Biochemist: The target is the RNA-binding protein KhpA from Lentisphaera. How can a nanobody cover its greasy isoleucines while also satisfying the charged side chains and backbone groups around them? The target sequence is MLSFLKKLFGLESSNAGDFYPQPVGGDEDLVQLVKFMVVRMVDEPEAVQVRGENNDKGFQITVKCNQSDIGKIIGKAGKNIQALRALVSGAGVRGSRRVSVEIED

The starting nanobody, numbered sequentially rather than by an antibody scheme, is QVQLVESGGGLVQAGGSLRLSCAASGILSSIKSYGWYRQAPGKERELVAGILVRSGNTYYADSVKGRFTISRDNAKNTVYLQMNSLKPEDTAVYYCAASELTWFGGDYWGQGTQVTVSS

Folding the sequences together gives this model.
């Protein structure tokens, strides 16, 4: 898990020099990470849609799913959504921006 | 910048009802959701119910679904938890929380109100 996340977020940077252009925590990578995690939390993964957009507060990742699956993304005592937000926020800090996760109602 | 004050707790017999209130004050324009949490002695605090400010959509934990109802009065900036068919296992301190995120993240918390359900 942790090693996979490091690759996905670009945390295993190259030692090839100053002109390595790969973005750390690129927007599309974060969207795909959220989708990867959410589809494994829900009963109907085919209904999961995840998109990202910039707004005045940073980059917002929005998750849409069947209403019956919202509780699974939230998790007991909110622990799933809290963990997801913490993971994504940490990756966004390396990219010098704020990243948030919202669940579309 | 946001203050939450709970009220309405007390002692009630099993099968009875209570209505909790959470009065919100301060700068509320950034608040996107409210929630009720509870913590029984020796247990972790758990999410009981939540409500989104814009849509009014709600969430309930499985243990309270069908018995508890969360609601909000926009004019009074007050969030309610109607608790019906109470059971001894509902005994806990109940906390109101507010968040600048949809679907929970307790950025602001109230002091808690005790609910005790006798058998």
């Amino acid at each position: 898990m942790l090693s996979f996340l490091k690759k996905l977020f670009g945390l295993e940077s190259s030692n090839a020099g100053d002109f390595y252009p790969q973005p750390v925590g690129g927007d599309e990578d974060l969207v795909q990470l959220v989708k990867f995690m959410v589809v494994r939390m829900v009963d109907e993964p085919e209904a999961v849609q995840v998109r990202g957009e910039n707004n005045d507060k940073g980059f917002q990742i929005t998750v849409k799913c069947n209403q019956s699956d919202i509780g699974k993304i939230i998790g007991k005592a909110g622990k799933n959504i809290q963990a997801l937000r913490a993971l994504v926020s940490g990756a966004g800090v390396r990219g010098s921006r704020r990243v948030s996760v919202e669940i579309e109602d | 910048q946001v203050q939450l004050v709970e009220s309405g707790g007390g002692l009630v017999q099993a099968g009875g009802s209570l209505r909790l209130s959470c009065a919100a004050s301060g700068i509320l324009s950034s608040i996107k959701s409210y929630g009720w949490y509870r913590q029984a002695p020796g247990k972790e605090r758990e999410l009981v119910a939540g409500i989104l400010v814009r849509s009014g959509n709600t969430y309930y934990a499985d243990s309270v679904k069908g018995r508890f109802t969360i609601s909000r009065d926009n004019a009074k900036n007050t969030v309610y938890l109607q608790m019906n068919s109470l059971k001894p296992e509902d005994t806990a301190v109940y906390y109101c929380a507010a968040s600048e995120l949809t679907w929970f993240g307790g950025d602001y918390w109230g002091q808690g109100t005790q609910v005790t359900v006798s058998s």

Structural biologist: All structures and binding effects here are computed and await experimental testing. Initially, the binder's CDR3 loop lays W103 and F104 against target I74, while its CDR2 loop reaches target D105.

Biochemist: The first trial swaps N to L at position 57, Y to L at 59 and F to Y at 104.

Structural biologist: That is computed to be unfavorable. Binder Y59 and F104 both cover target I74 beforehand, and the variant has no reliable pose. Losing one ring and making the other more polar may weaken that cover.

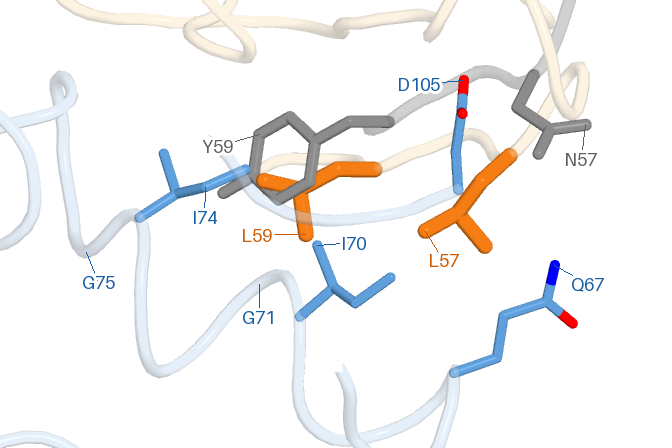
Binder swaps Y to L at 59 and N to L at 57 near target I74 and D105, with old side chains gray, new ones orange and target residues blue. The close-ups each come from a single predicted structure, whose polar contacts are dashed; the text goes by what most predictions agree on, which may be fewer bonds.

Biochemist: What about L to F at position 52, T to I at 102 and F to M at 104?

Structural biologist: The set is computed to be unfavorable, with no dependable placement. Binder T102 hydrogen-bonds to target E102, which isoleucine's side chain cannot do, though the other swaps may contribute.

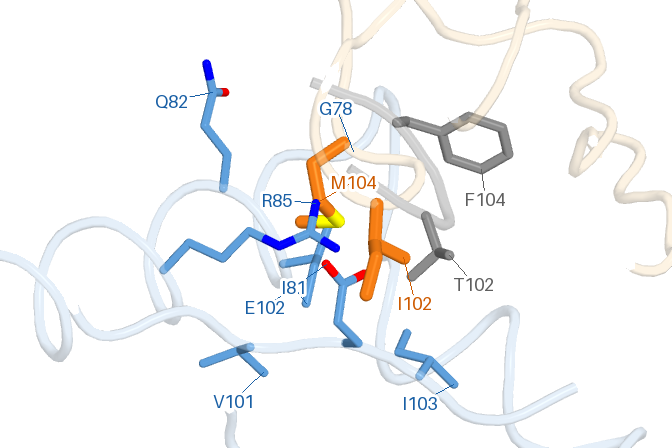
T to I at 102 and F to M at 104, overlaid on the earlier pose near target R85 and E102.

Biochemist: Next come L to I at position 28, N to T at 57 and L to S at 101.

Structural biologist: These are computed to be strongly favorable, and all carry forward. In CDR2, T57 meets target Q67, where asparagine only grazed target D105. In CDR3, S101 largely gives up leucine's contact with target R85. Residue 28, in CDR1, makes no steady contact either way.

Binder K32 loses its salt bridge to target E102, but W103 gains target I73, Y59 gains target I70, and T58's backbone bonds to target Q67. Smaller side chains may let the loops settle closer, but no swap is isolated.

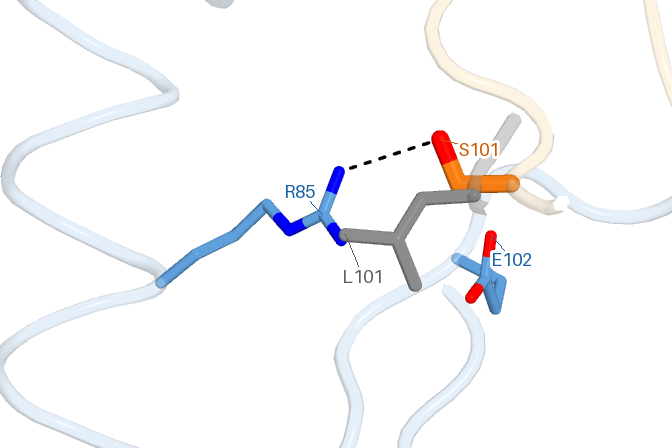
L to S at 101 beside target R85 and E102.

Biochemist: On that design, what of L to I at position 52, R to Y at 54 and Y to I at 59?

Structural biologist: They are computed to be very unfavorable, leaving the pose uncertain. Binder L52 and R54 rest against target D105, and Y59 against target I70 and G71. Isoleucine may not replace that ring's broad face.

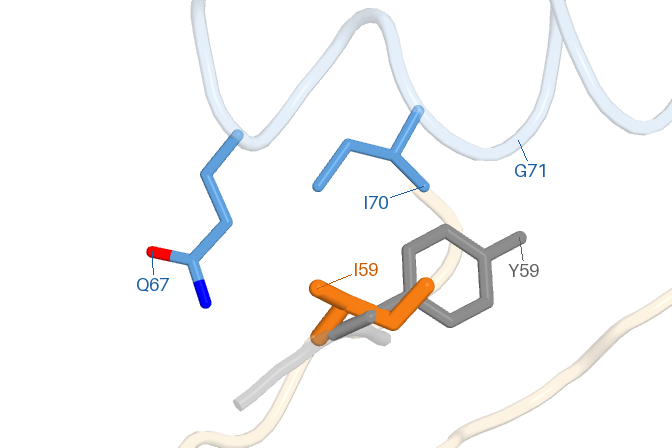
Y to I at 59 near target Q67, I70 and G71.

Biochemist: And L to I at position 52, T to N at 57 and S to L at 101?

Structural biologist: This trial is computed to be strongly unfavorable, without a credible pose. Restoring the starting residues removes the threonine that meets target Q67 and returns bulk near target R85, although the swap at 52 clouds the inference.

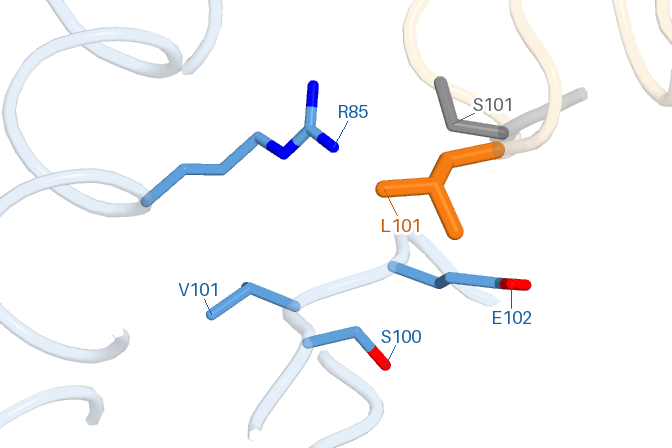
S to L at 101 near target R85 and E102.

Biochemist: Suppose the best design so far takes L to F at position 52, T to I at 102 and F to M at 104.

Structural biologist: Here that set is computed to be very unfavorable. Binder T102 now bonds to target E102 and the backbone of target I103, with F104 against target I74 and I103. No firm pose remains, perhaps partly for want of threonine's hydroxyl.

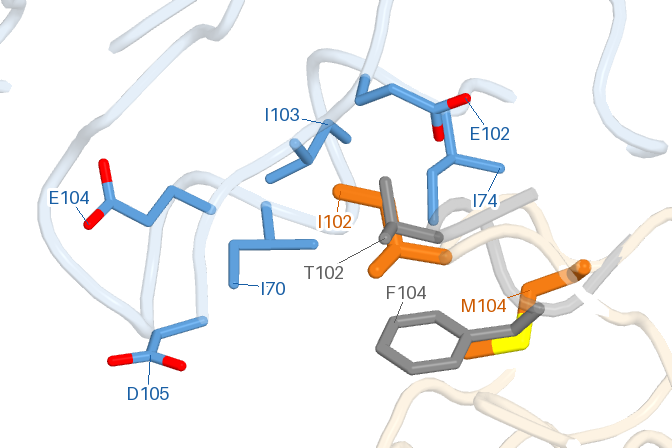
T to I at 102 and F to M at 104 near target I74, E102 and I103.

Biochemist: How about S to G at position 101, T to Y at 102 and W to Y at 103?

Structural biologist: The effect is computed to be strongly unfavorable, and placement becomes unreliable. Binder W103 sits among target I73, I74 and I81 and bonds to target V101's backbone. Tyrosine may underfill that space, while a ring at 102 could crowd the strand.

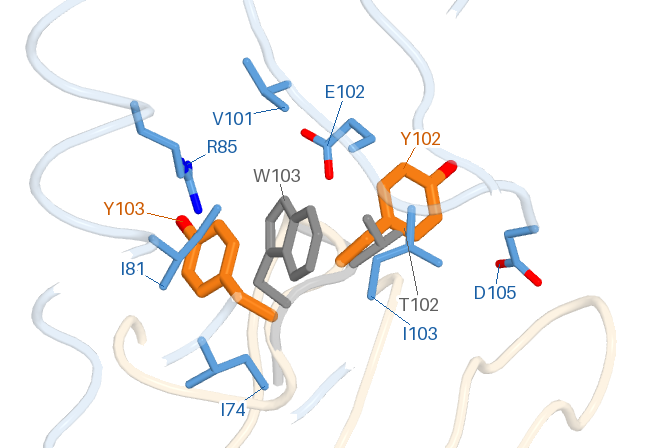
W to Y at 103 and T to Y at 102, overlaid on the earlier pose near target I81, V101 and E102.

Biochemist: In CDR2, consider V to G at position 53, S to Y at 55 and T to P at 58.

Structural biologist: Together they are computed to be very unfavorable. Residue 53 still only brushes target D105. Y55 touches that aspartate without serine's hydrogen bonds, although T57 gains one. Proline, which lacks a backbone NH, loses T58's bond to target Q67.

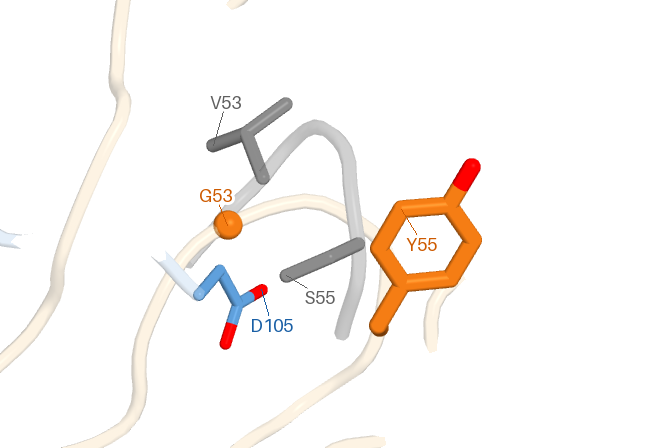
S to Y at 55 and V to G at 53 beside target D105.

Biochemist: What follows from K to H at position 32, R to Q at 54 and T to S at 102?

Structural biologist: This combination is computed to be favorable and becomes the best design so far. S102 keeps threonine's hydrogen bonds, while H32 and Q54 make no steady contact where their predecessors touched target D105. Binder S55 loosens on that aspartate, and Y59 leaves target G71.

Meanwhile, framework E44 meets target K76, and framework R45 forms a backbone bond with target A77. That may offset the losses, but no single swap can be credited.

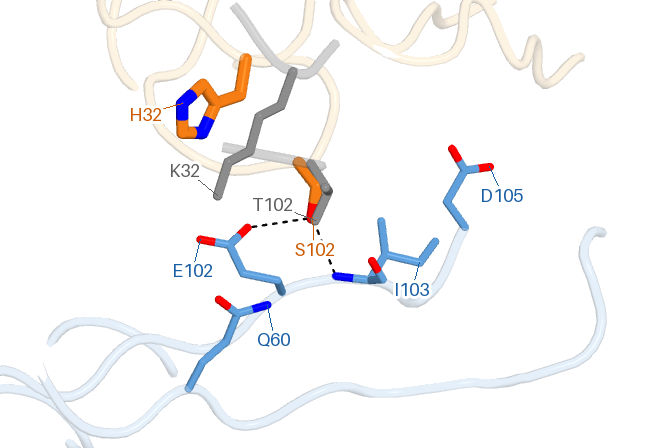
T to S at 102 and K to H at 32 near target Q60, E102, I103 and D105.

Biochemist: From there, take T to Y at position 58, S to Y at 101 and W to V at 103.

Structural biologist: That is computed to be strongly unfavorable, with no trustworthy pose. Binder T58 and S101 have only glancing contacts, but W103 now reaches as far as target V63. Valine offers neither its bulk nor its ring NH.

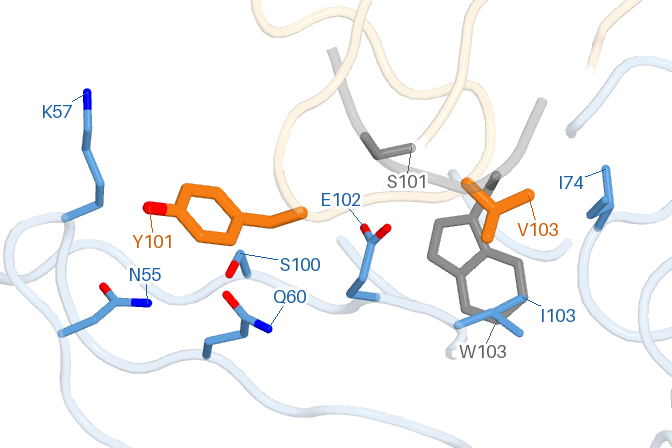
W to V at 103 and S to Y at 101 near target I74, E102 and I103.

Biochemist: Then S to Y at position 55, S to R at 99 and F to W at 104?

Structural biologist: These are computed to be very unfavorable, and the pose is unresolved. Binder S55 bonds to target D105, S99 skims target R85, and F104 rests on target I70. Larger residues may crowd these spots, and the new arginine could repel R85.

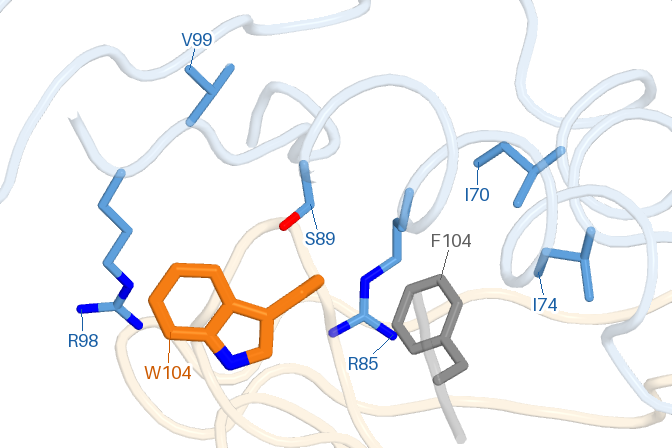
F to W at 104, overlaid on the earlier pose near target I70 and I74.

Biochemist: What about Y to E at position 59, S to D at 99 and D to E at 107?

Structural biologist: The trio is computed to be strongly unfavorable, lacking a convincing pose. A carboxylate seems a poor substitute for binder Y59's ring on target I70. Lengthening binder D107 may also disturb its salt bridge with target R85.

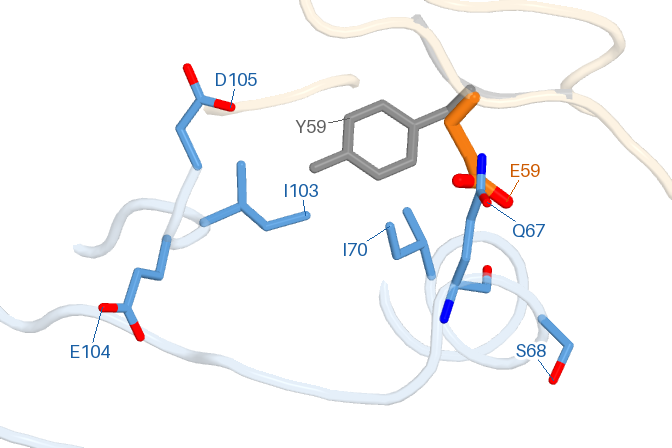
Y to E at 59, overlaid on the earlier pose near target Q67 and I70.

Biochemist: And Y to D at position 59, S to D at 102 and F to G at 104?

Structural biologist: They too are computed to be very unfavorable. Both rings covering target I70 go, and aspartate replaces a serine bonded to acidic target E102. Either could explain the uncertain placement.

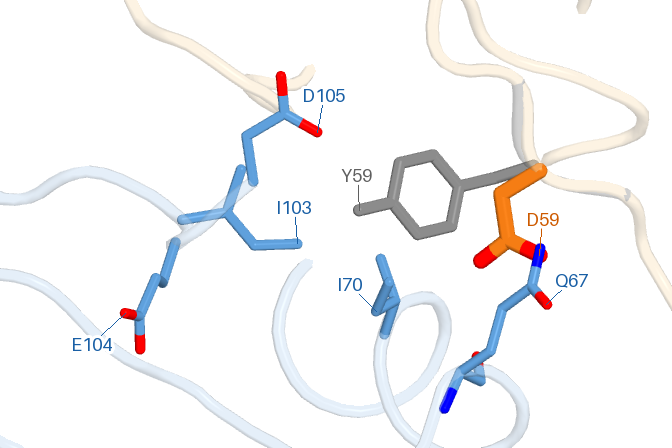
Y to D at 59, overlaid on the earlier pose near target Q67 and I70.

Biochemist: Within CDR3, take S to I at position 101, S to D at 102 and D to S at 107.

Structural biologist: The result is computed to be strongly unfavorable, with no settled pose. Serine cannot keep the salt bridge to target R85, and the new aspartate may repel target E102.

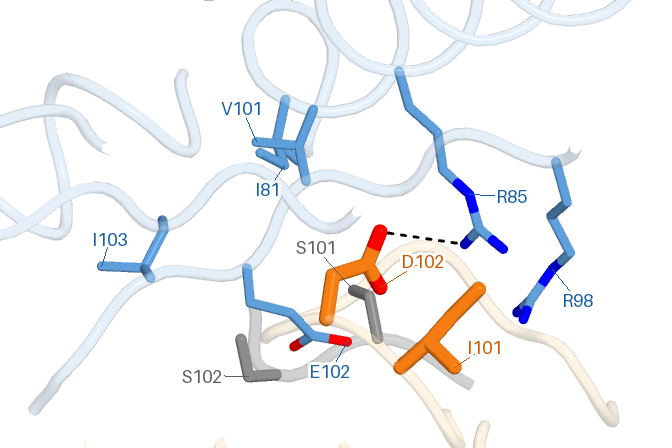
S to D at 102 and S to I at 101 near target R85 and E102.

Biochemist: How do L to R at position 52, T to R at 57 and W to Y at 103 fare?

Structural biologist: They are computed to be very unfavorable, without a reliable pose. Binder L52 touches target D105 and T57 bonds to it. Arginines could complement that charge, but their bulk or the lost tryptophan may matter more.

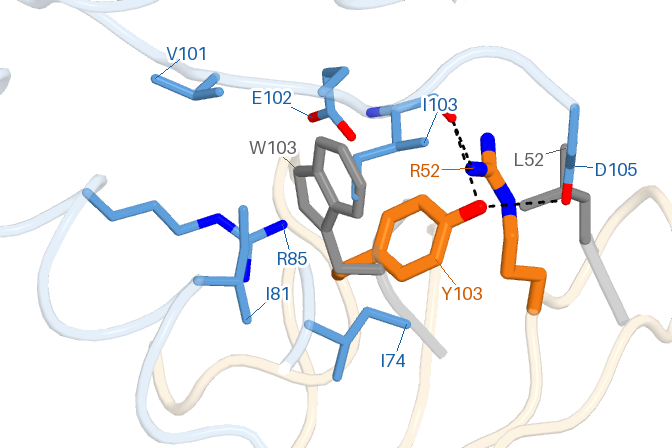
W to Y at 103 and L to R at 52 near target I81, V101 and D105.

Biochemist: What of I to L at position 28, V to T at 53 and S to T at 102?

Structural biologist: Conservative as they are, they are computed to be strongly unfavorable. T102 keeps serine's bonds, L28 stays clear and T53 grazes target D105. The pose shifts: binder Q54 and S55 gain contact with that aspartate, while the framework leaves target K76 and A77. Which swap drives this is unclear.

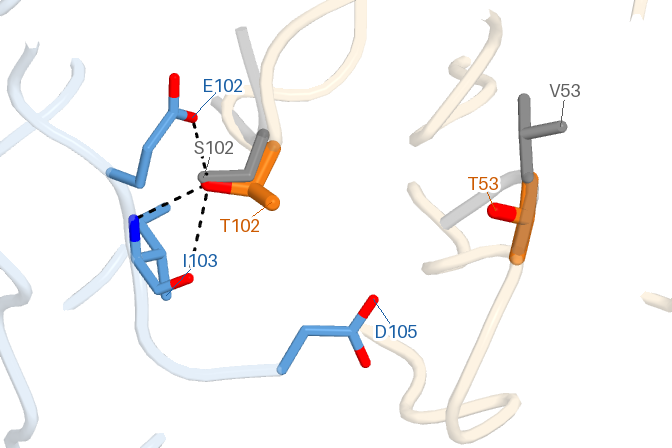
S to T at 102 and V to T at 53 near target E102, I103 and D105.

Biochemist: And L to F at position 52, T to R at 57 and S to T at 102?

Structural biologist: This is computed to be very unfavorable. F52 still touches target D105, R57 forms a salt bridge with it, and T102 keeps serine's bonds. Binder R45 loses its backbone bond to target A77, but the contacts hardly explain so large a drop.

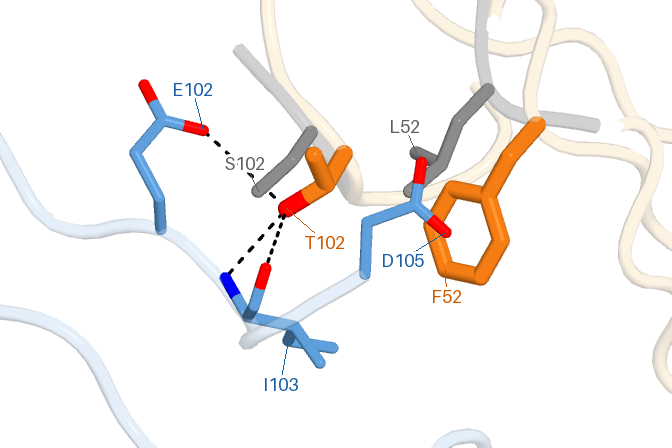
S to T at 102 and L to F at 52 near target E102, I103 and D105.

Biochemist: Consider S to G at position 55, T to K at 57 and G to E at 106.

Structural biologist: The set is computed to be strongly unfavorable, with placement in doubt. It removes the hydroxyls bonded to target D105, and glutamate may distort CDR3 where G106's backbone bonds to target Q82.

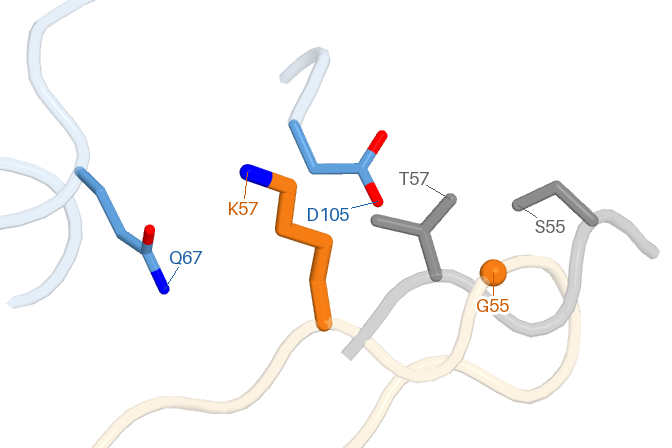
T to K at 57 and S to G at 55 near target Q67 and D105.

Biochemist: Which design is best overall?

Structural biologist: The one carrying I28, H32, Q54, T57, S101 and S102. It is computed to be far more favorable than the start, though its interface is predicted with only moderate confidence. Its sequence is QVQLVESGGGLVQAGGSLRLSCAASGIISSIHSYGWYRQAPGKERELVAGILVQSGTTYYADSVKGRFTISRDNAKNTVYLQMNSLKPEDTAVYYCAASESSWFGGDYWGQGTQVTVSS

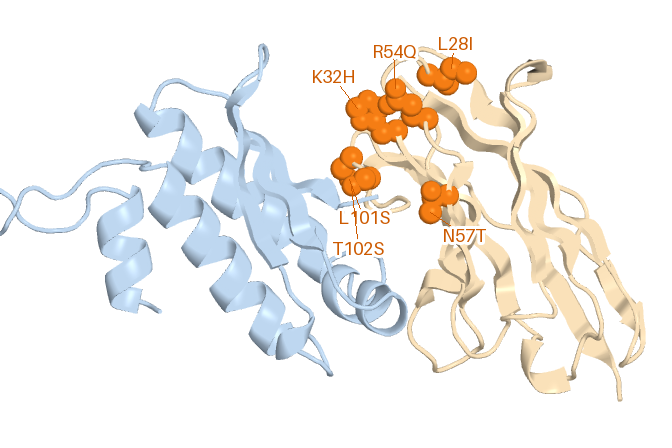
The final complex, with the target pale blue, the binder pale orange and side chains that differ from the start as orange spheres.

Biochemist: So what does this target want from a binder?

Structural biologist: The predictions favor tryptophan at binder position 103, set among the target's isoleucines and bonded to its strand, with Y59 and F104 covering target I70. They favor small hydroxyl residues at 102, facing target E102 and I103, and at 55 and 57, facing target D105 alongside binder L52. Binder D107 pairs with target R85, G106 bonds to target Q82, and framework E44 and R45 meet the target's K76 and A77 loop.

They disfavor shrinking the aromatics, adding bulk at 55, 57 or 101, and placing an acid at 59 or 102. Because the swaps come in groups, each of these preferences remains an inference.